# Binding a strand-and-loop surface on 8-oxo-dGTP diphosphatase

This site on a Spirochaetota 8-oxo-dGTP diphosphatase mixes exposed hydrophobic side chains with charged groups and open backbone. A binder has to cover the greasy parts without leaving buried polar groups short of partners. All structures and outcomes here are computed predictions, not experimental results.

Target sequence: MQRISTAGIARRGSKYLLALRKPGTSIGESWEFPGGKARFGEPPEEALKREFFEEFQIHILVGRMIFHGSFSNRGTDYELQAFDIKILGDGFTLAEHQKIGWFTLDEMIRLSMADSDRSILEFLRNKPVTI

Starting minibinder, 88 residues: GIRLSVNIYGDKVYFWIYDKDSIKQYNVYIPRSQVPKEVVEKAEKGDLEAAEEYAKELISGAIIPKGMKKTVQEESEEELKEIKEAEQ

Computed backbone of the complex, before any changes:
């Protein structure tokens, strides 16, 4: 059974929101596009809204899906779906992460990221953005 | 009845479909060219009426578009696992 994980892509000018998970995982510290798993019977867009509220106490608008891919973590297959989002309000309260940051795509090249997040980065770097 | 989300991106259309009667959810990707134009055009405007009818045919198997990729999920073991992890 393939699981669905979500990621939110928030932009401020040329910069993107990333969050650094707290240490204590077997993977170590990693920057990520924030999100989480959809629950059974939960639309991926609603899961993303719920995860942002739980993790940051922030409300979001979820736009279009811009990326999806299949990945494996410890032998469990999952599908990652990345959505454009708009952050509503200000002020982040961090529950599951050490910190957040706003990074350009070039700055992200040197960050520690999981394979799935790096795939999102490569997609974003290769897609021309026309204003 | 069903609950539906539709996302159009590039040359593909994604359907998330939850069938309340069978308690199953479906994740379906179909090449955009294989989805009826009315479904796509209305969905782009936020009107999911045509997409809902199309989705019922997708999950019943009455229609199997060329290039469709579909997964079916039933009640998640992940929710039970997450509860156990939180308790430990």
């Amino acid at each position: 059974m393939q699981r669905i994980s979500t990621a939110g892509i928030a932009r401020r000018g040329s910069k993107y929101l990333l969050a650094l998970r707290k240490p204590g995982t077997s993977i170590g510290e990693s920057w990520e596009f924030p999100g989480g798993k959809a629950r059974f019977g939960e639309p991926p867009e609603e899961a993303l809204k719920r995860e942002f509220f739980e993790e940051f106490q922030i409300h979001i608008l979820v736009g279009r899906m811009i990326f999806h891919g299949s990945f494996s973590n410890r032998g469990t297959d999952y599908e990652l779906q990345a959505f454009d989002i708009k952050i509503l309000g200000d002020g982040f309260t961090l529950a599951e992460h050490q910190k957040i940051g706003w990074f350009t795509l070039d700055e992200m090249i040197r960050l520690s990221m999981a394979d799935s997040d790096r795939s999102i980065l490569e997609f974003l770097r290769n897609k021309p953005v026309t204003i | 009845g069903i609950r539906l989300s539709v996302n159009i991106y590039g040359d593909k259309v994604y359907f998330w479909i939850y069938d309340k009667d069978s308690i199953k959810q479906y994740n379906v990707y179909i090449p955009r060219s294989q989805v009826p134009k009315e479904v796509v055009e209305k969905a782009e405007k936020g009107d999911l009426e045509a997409a809902e009818e199309y989705a019922k045919e997708l999950i019943s198997g009455a229609i199997i578009p060329k290039g469709m990729k579909k997964t079916v999920q039933e009640e998640s073991e992940e929710e039970l696992k997450e509860i156990k992890e939180a308790e430990q």

Each mutant is compared with the baseline, the best design so far.

## 1. E75P and S76T

Owing to E75P and S76T, the predicted complex strengthens greatly, and both edits enter the baseline. In this binder loop, glutamate only grazes target F40, whereas proline rests against it, plausibly a better partner for an aromatic ring. T76 brushes target R3, where serine had no steady contact.

Nearby, the binder's E74 backbone gains a hydrogen bond to target R3, and binder E79 meets F40 as binder I23 loses its packing there. This mutant alone cannot apportion the credit.

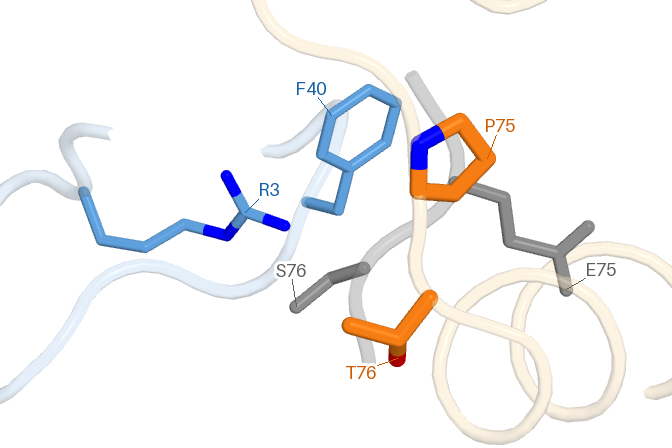
E75P and S76T beside target R3 and F40, with old side chains gray, new ones orange and target residues blue. These views use one predicted model apiece and draw its polar contacts as dashes; some don't hold up in repeat predictions, and the text doesn't count them.

## 2. Y9W

What happens to predicted binding with Y9W is that it goes up, so the baseline takes W9. Tyrosine on the binder's first strand already covers target M65, I66, F67 and H68. The larger indole keeps these, reaches target F123 and hydrogen-bonds to the I66 backbone, which probably explains the gain.

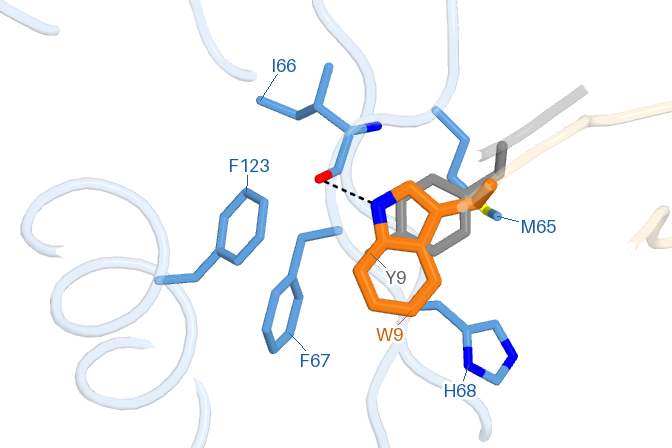
Y9W beside target M65, I66, F67, H68 and F123.

## 3. W16F

The W16F variant is predicted to engage the target about as strongly as the baseline, which keeps W16. From the second strand, either ring covers target I4 and G41 through P44. Some contacts elsewhere lapse, but the smaller aromatic seems sufficient.

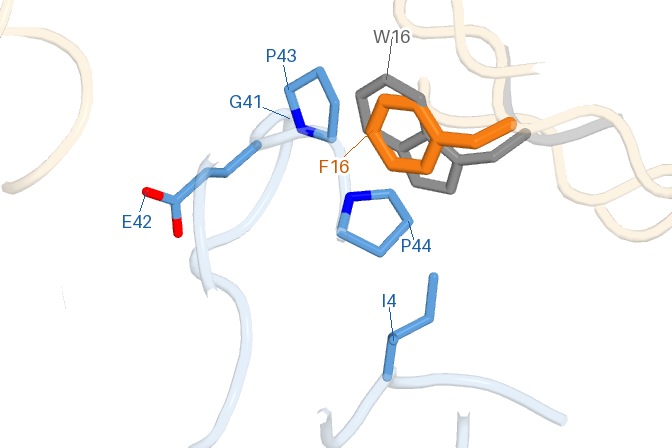
W16F beside target I4 and G41 through P44.

## 4. I8R and K24G

With I8R and K24G, the modelled complex weakens sharply. These strand residues originally just skim target M65 and F40, respectively, and the mutant cannot be placed reliably. Such slight contacts explain little; a new charge or a flexible glycine may disturb the binder's sheet.

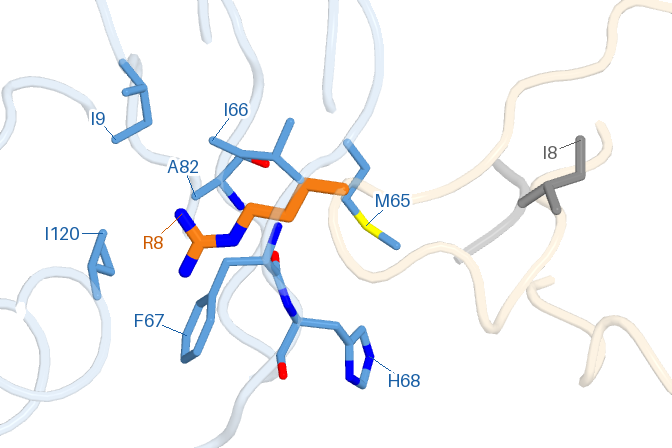
I8R overlaid on the baseline pose, near target M65 through H68.

## 5. Q25I

Predicted binding falls steeply with Q25I. Glutamine on the third strand lies against target F40 and hydrogen-bonds to the G41 backbone. Isoleucine cannot supply that bond, a likely reason for the loss, though the mutant has no dependable pose to inspect.

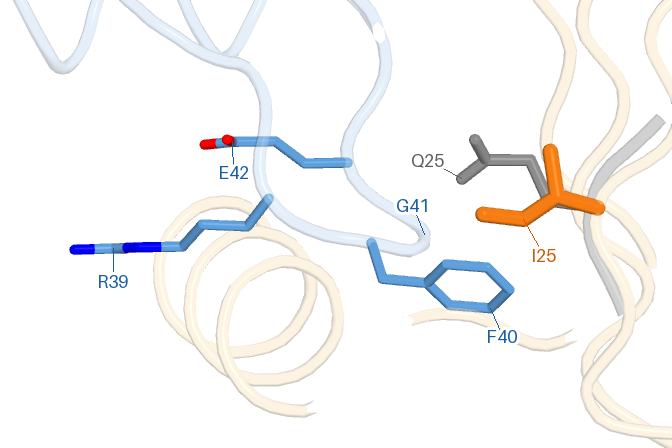
Q25I overlaid on the baseline pose, near target R39 through E42.

## 6. N7Y and E79D

The N7Y, E79D variant is expected to engage the target far less strongly than the baseline. On the first strand, tyrosine retains asparagine's hydrogen bond to target E45 but trades M65 for P44 and F83. Shortening the binder's helical E79 preserves contact with target F40 but loses the salt bridge to target R3. Either change could be costly.

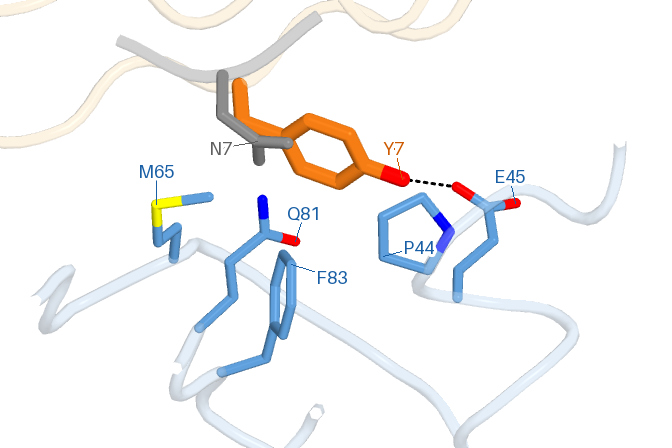
N7Y beside target P44, E45, M65, Q81 and F83.

## 7. I23V and P75E

Owing to I23V and P75E, the predicted complex weakens greatly. Binder I23, on the third strand, only grazes target F40, while P75 sits against it. I suspect the lost proline, but the edits come together and the mutant's placement is uncertain.

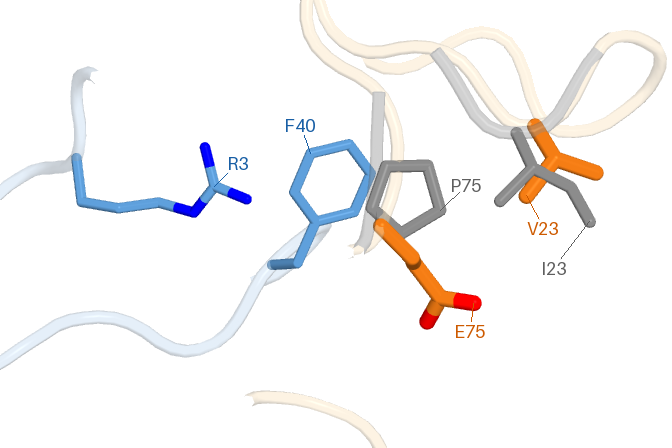
P75E and I23V overlaid on the baseline pose, near target R3 and F40.

## 8. E74V and P75I

With E74V and P75I, computed binding drops a long way. The baseline loop holds target R3 through the E74 backbone and target F40 through proline; the mutant finds no convincing arrangement. Adjacent beta-branched residues may reshape the loop.

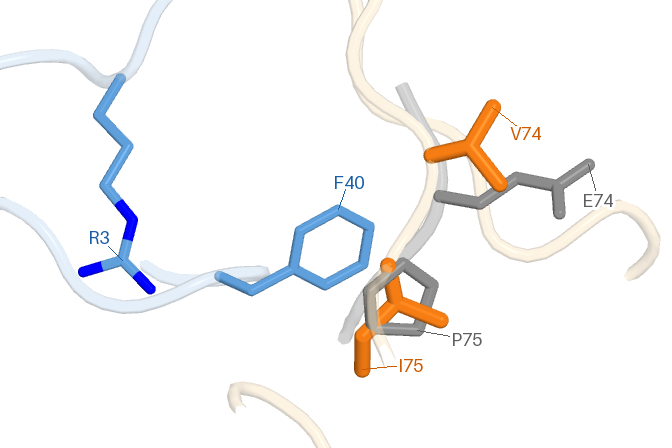
P75I and E74V beside target R3 and F40.

## 9. N7F and E79M

The N7F, E79M variant is predicted to hold the target much more weakly than the baseline. Phenylalanine touches target E45 and F83 but cannot make asparagine's hydrogen bond. Methionine lies against target M1 and F40, giving up the salt bridge to target R3. The new packing apparently fails to repay the lost polar pairings.

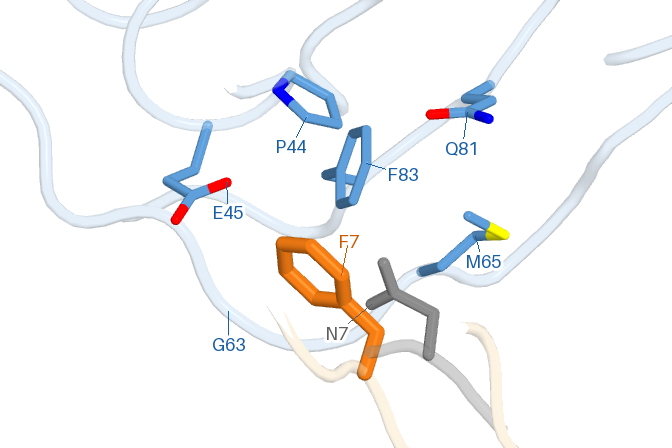
N7F beside target P44, E45, M65 and F83.

## 10. W16L and Q73H

Following W16L and Q73H, the modelled complex weakens severely. Leucine merely brushes target I4 and P44, where tryptophan covered a broad patch. Histidine on the fourth strand loses glutamine's hydrogen bond to target Q2, and the binder's polar links to target R3 also go. Since phenylalanine is tolerated, position 16 may need a flat ring, although Q73H confounds that reading.

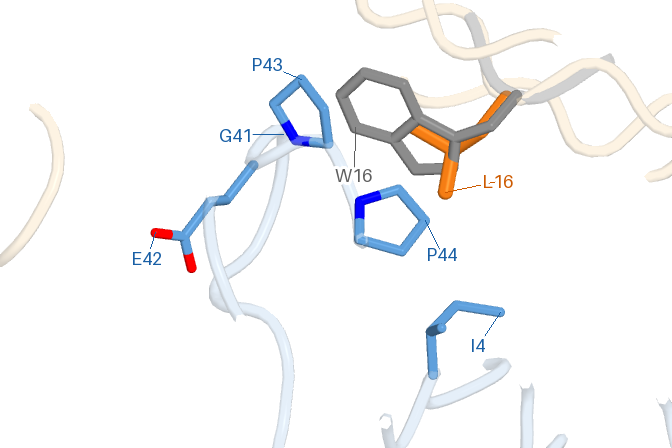
W16L beside target I4 and G41 through P44.

## 11. E74A

What happens to predicted binding with E74A is that it plunges. No reliable pose emerges, and the contacts do not explain why: E74 bonds to target R3 through its backbone, which alanine retains. Perhaps the glutamate supports the loop's shape or complements the nearby positive charge.

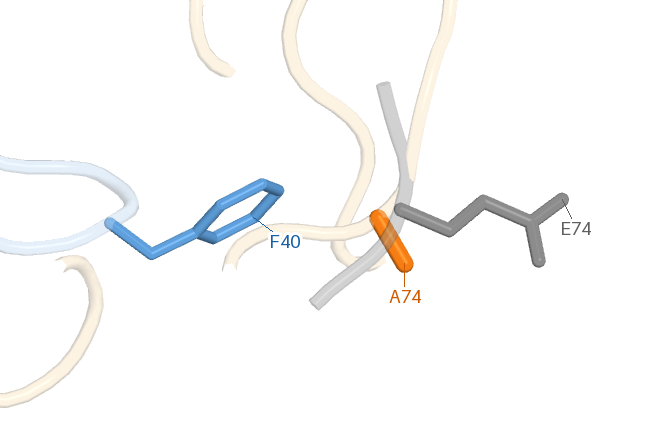
E74A overlaid on the baseline pose, near target F40.

## 12. W9Y and N27Y

The W9Y, N27Y variant is predicted to engage the target more strongly than the baseline, and replaces it. Position 9 gives up target F123 and the I66 backbone bond. On the third strand, however, a marginally involved asparagine becomes a tyrosine that lies against target R3 and I4 and hydrogen-bonds to the I4 backbone. Because W9Y simply undoes an earlier favorable edit, N27Y is the likely source of the gain.

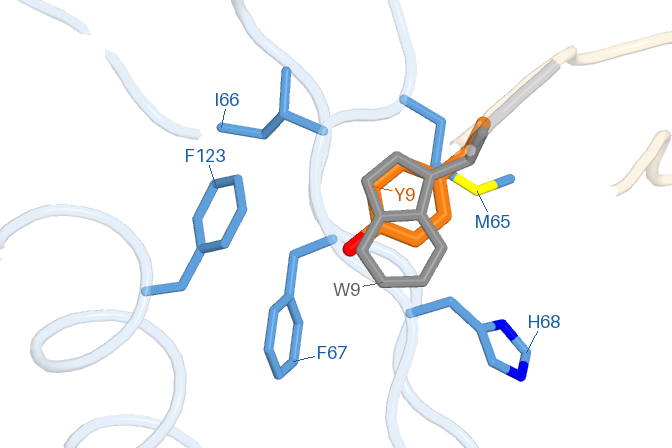
W9Y beside target M65 through H68 and F123.

## 13. Y27N and Q73M

Owing to Y27N and Q73M, the predicted complex weakens. Asparagine still touches target I4 but bonds to target E79 instead of the I4 backbone. Methionine lies along target Q2, R3 and I4 without glutamine's bond to the Q2 backbone. Losing either backbone bond could account for the decline.

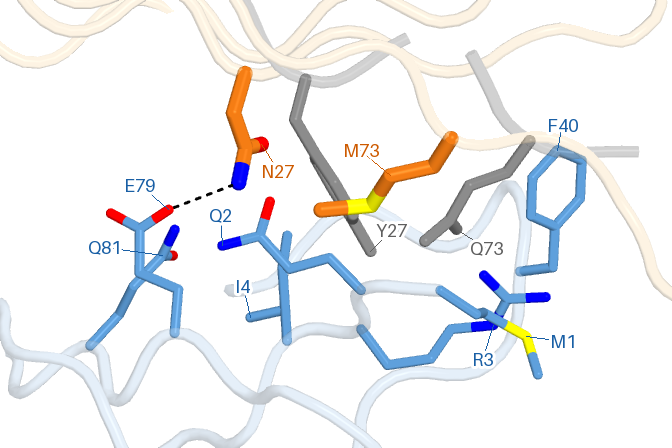
Q73M and Y27N beside target M1 through I4 and E79.

## 14. P75L

Computed binding goes down sharply with P75L. Proline's seat against target F40 gives way to an unresolved pose. Leucine is also hydrophobic, so proline's ring shape or its restraint on the backbone probably matters.

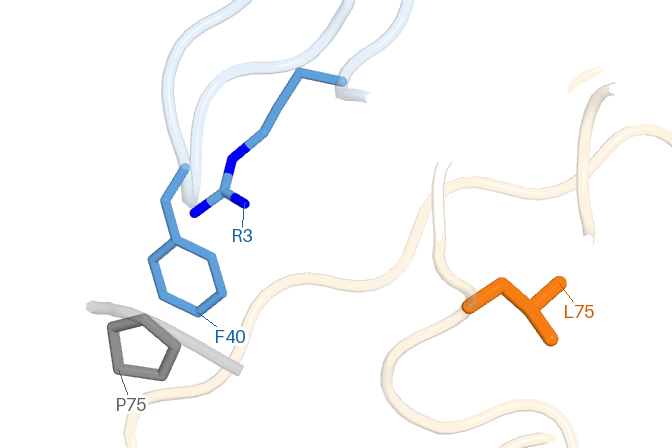
P75L overlaid on the baseline pose, near target R3 and F40.

## 15. T76S

The T76S variant is expected to engage the target about as strongly as the baseline, so T76 stays. Both residues only brush target R3. This suggests that proline supplied most of the first mutant's gain.

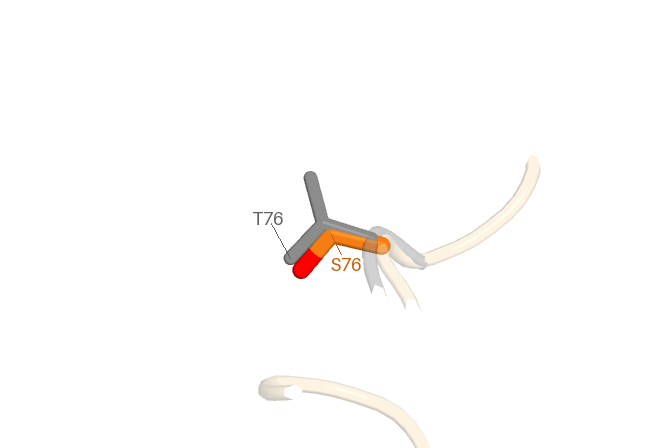
T76S, with no target residue close enough to draw.

## 16. Y29Q

With Y29Q, the modelled complex weakens. Tyrosine on the third strand rests against target H68, while glutamine makes no lasting contact. A flexible amide seems a poor substitute for that ring.

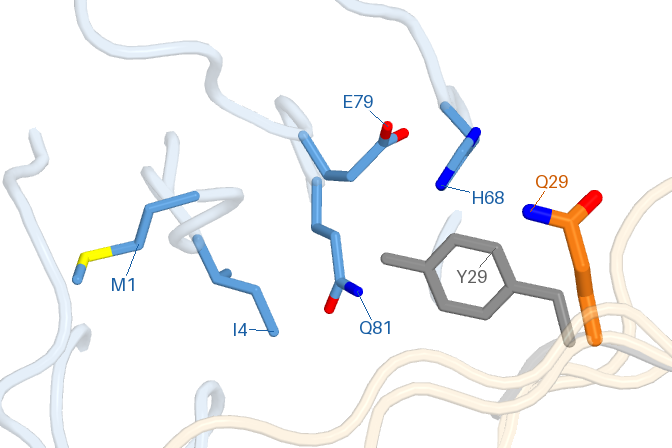
Y29Q beside target H68, E79 and Q81.

## 17. Q73F and P75L

Predicted binding falls heavily with Q73F and P75L. The edits remove the amide that bonds to the target Q2 backbone and the proline against target F40, leaving no trustworthy pose. P75L alone is already very damaging, so we learn little about phenylalanine here.

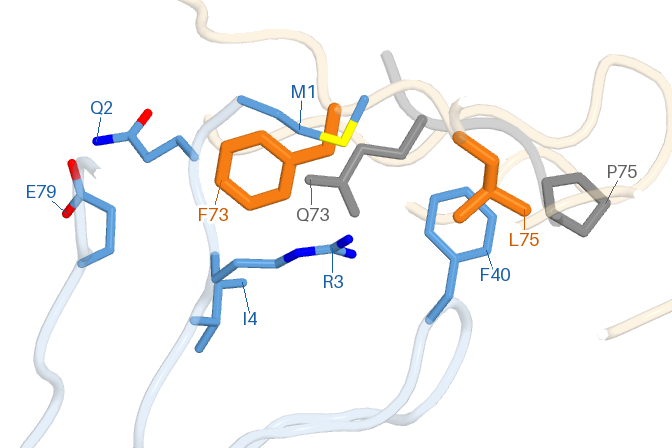
Q73F and P75L beside target M1 through I4 and F40.

## What this target wants

The best design is mutant 12, which differs from the start by N27Y, E75P and S76T. It is predicted to bind far better than the start, with a confidently modelled interface.

Final sequence: GIRLSVNIYGDKVYFWIYDKDSIKQYYVYIPRSQVPKEVVEKAEKGDLEAAEEYAKELISGAIIPKGMKKTVQEPTEEELKEIKEAEQ

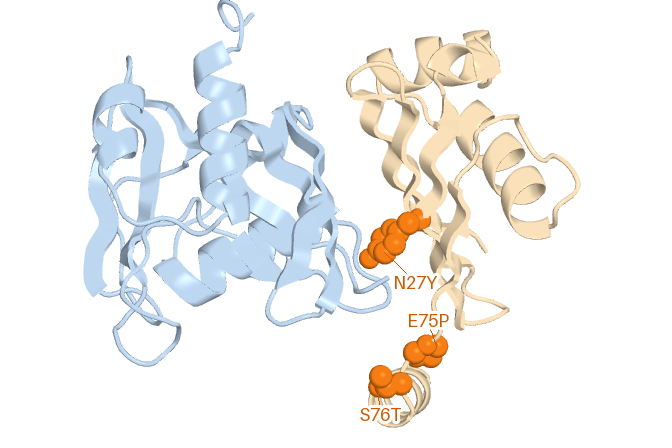
The final complex, with the target pale blue, the binder pale orange and side chains that differ from the start as orange spheres.

The predictions favor aromatic rings across the binder's sheet: tyrosine at 27 against target R3 and I4, tyrosine at 29 against target H68, and tryptophan or phenylalanine at 16 over target G41 through P44. At binder position 9, tryptophan beats tyrosine in isolation, but it remains untested alongside Y27.

Among those rings, they favor keeping polar partners. The clearest case is binder Q25 with the target G41 backbone. Paired edits also point, less firmly, to binder N7 with target E45, binder Q73 with target Q2, and binder E79 with target R3.

In the binder loop beside target F40, they favor glutamate at 74 and proline at 75, while 76 accepts serine or threonine. They argue against replacing that proline, shrinking the rings to nonaromatic side chains, or trading hydrogen bonds and salt bridges for hydrophobic bulk.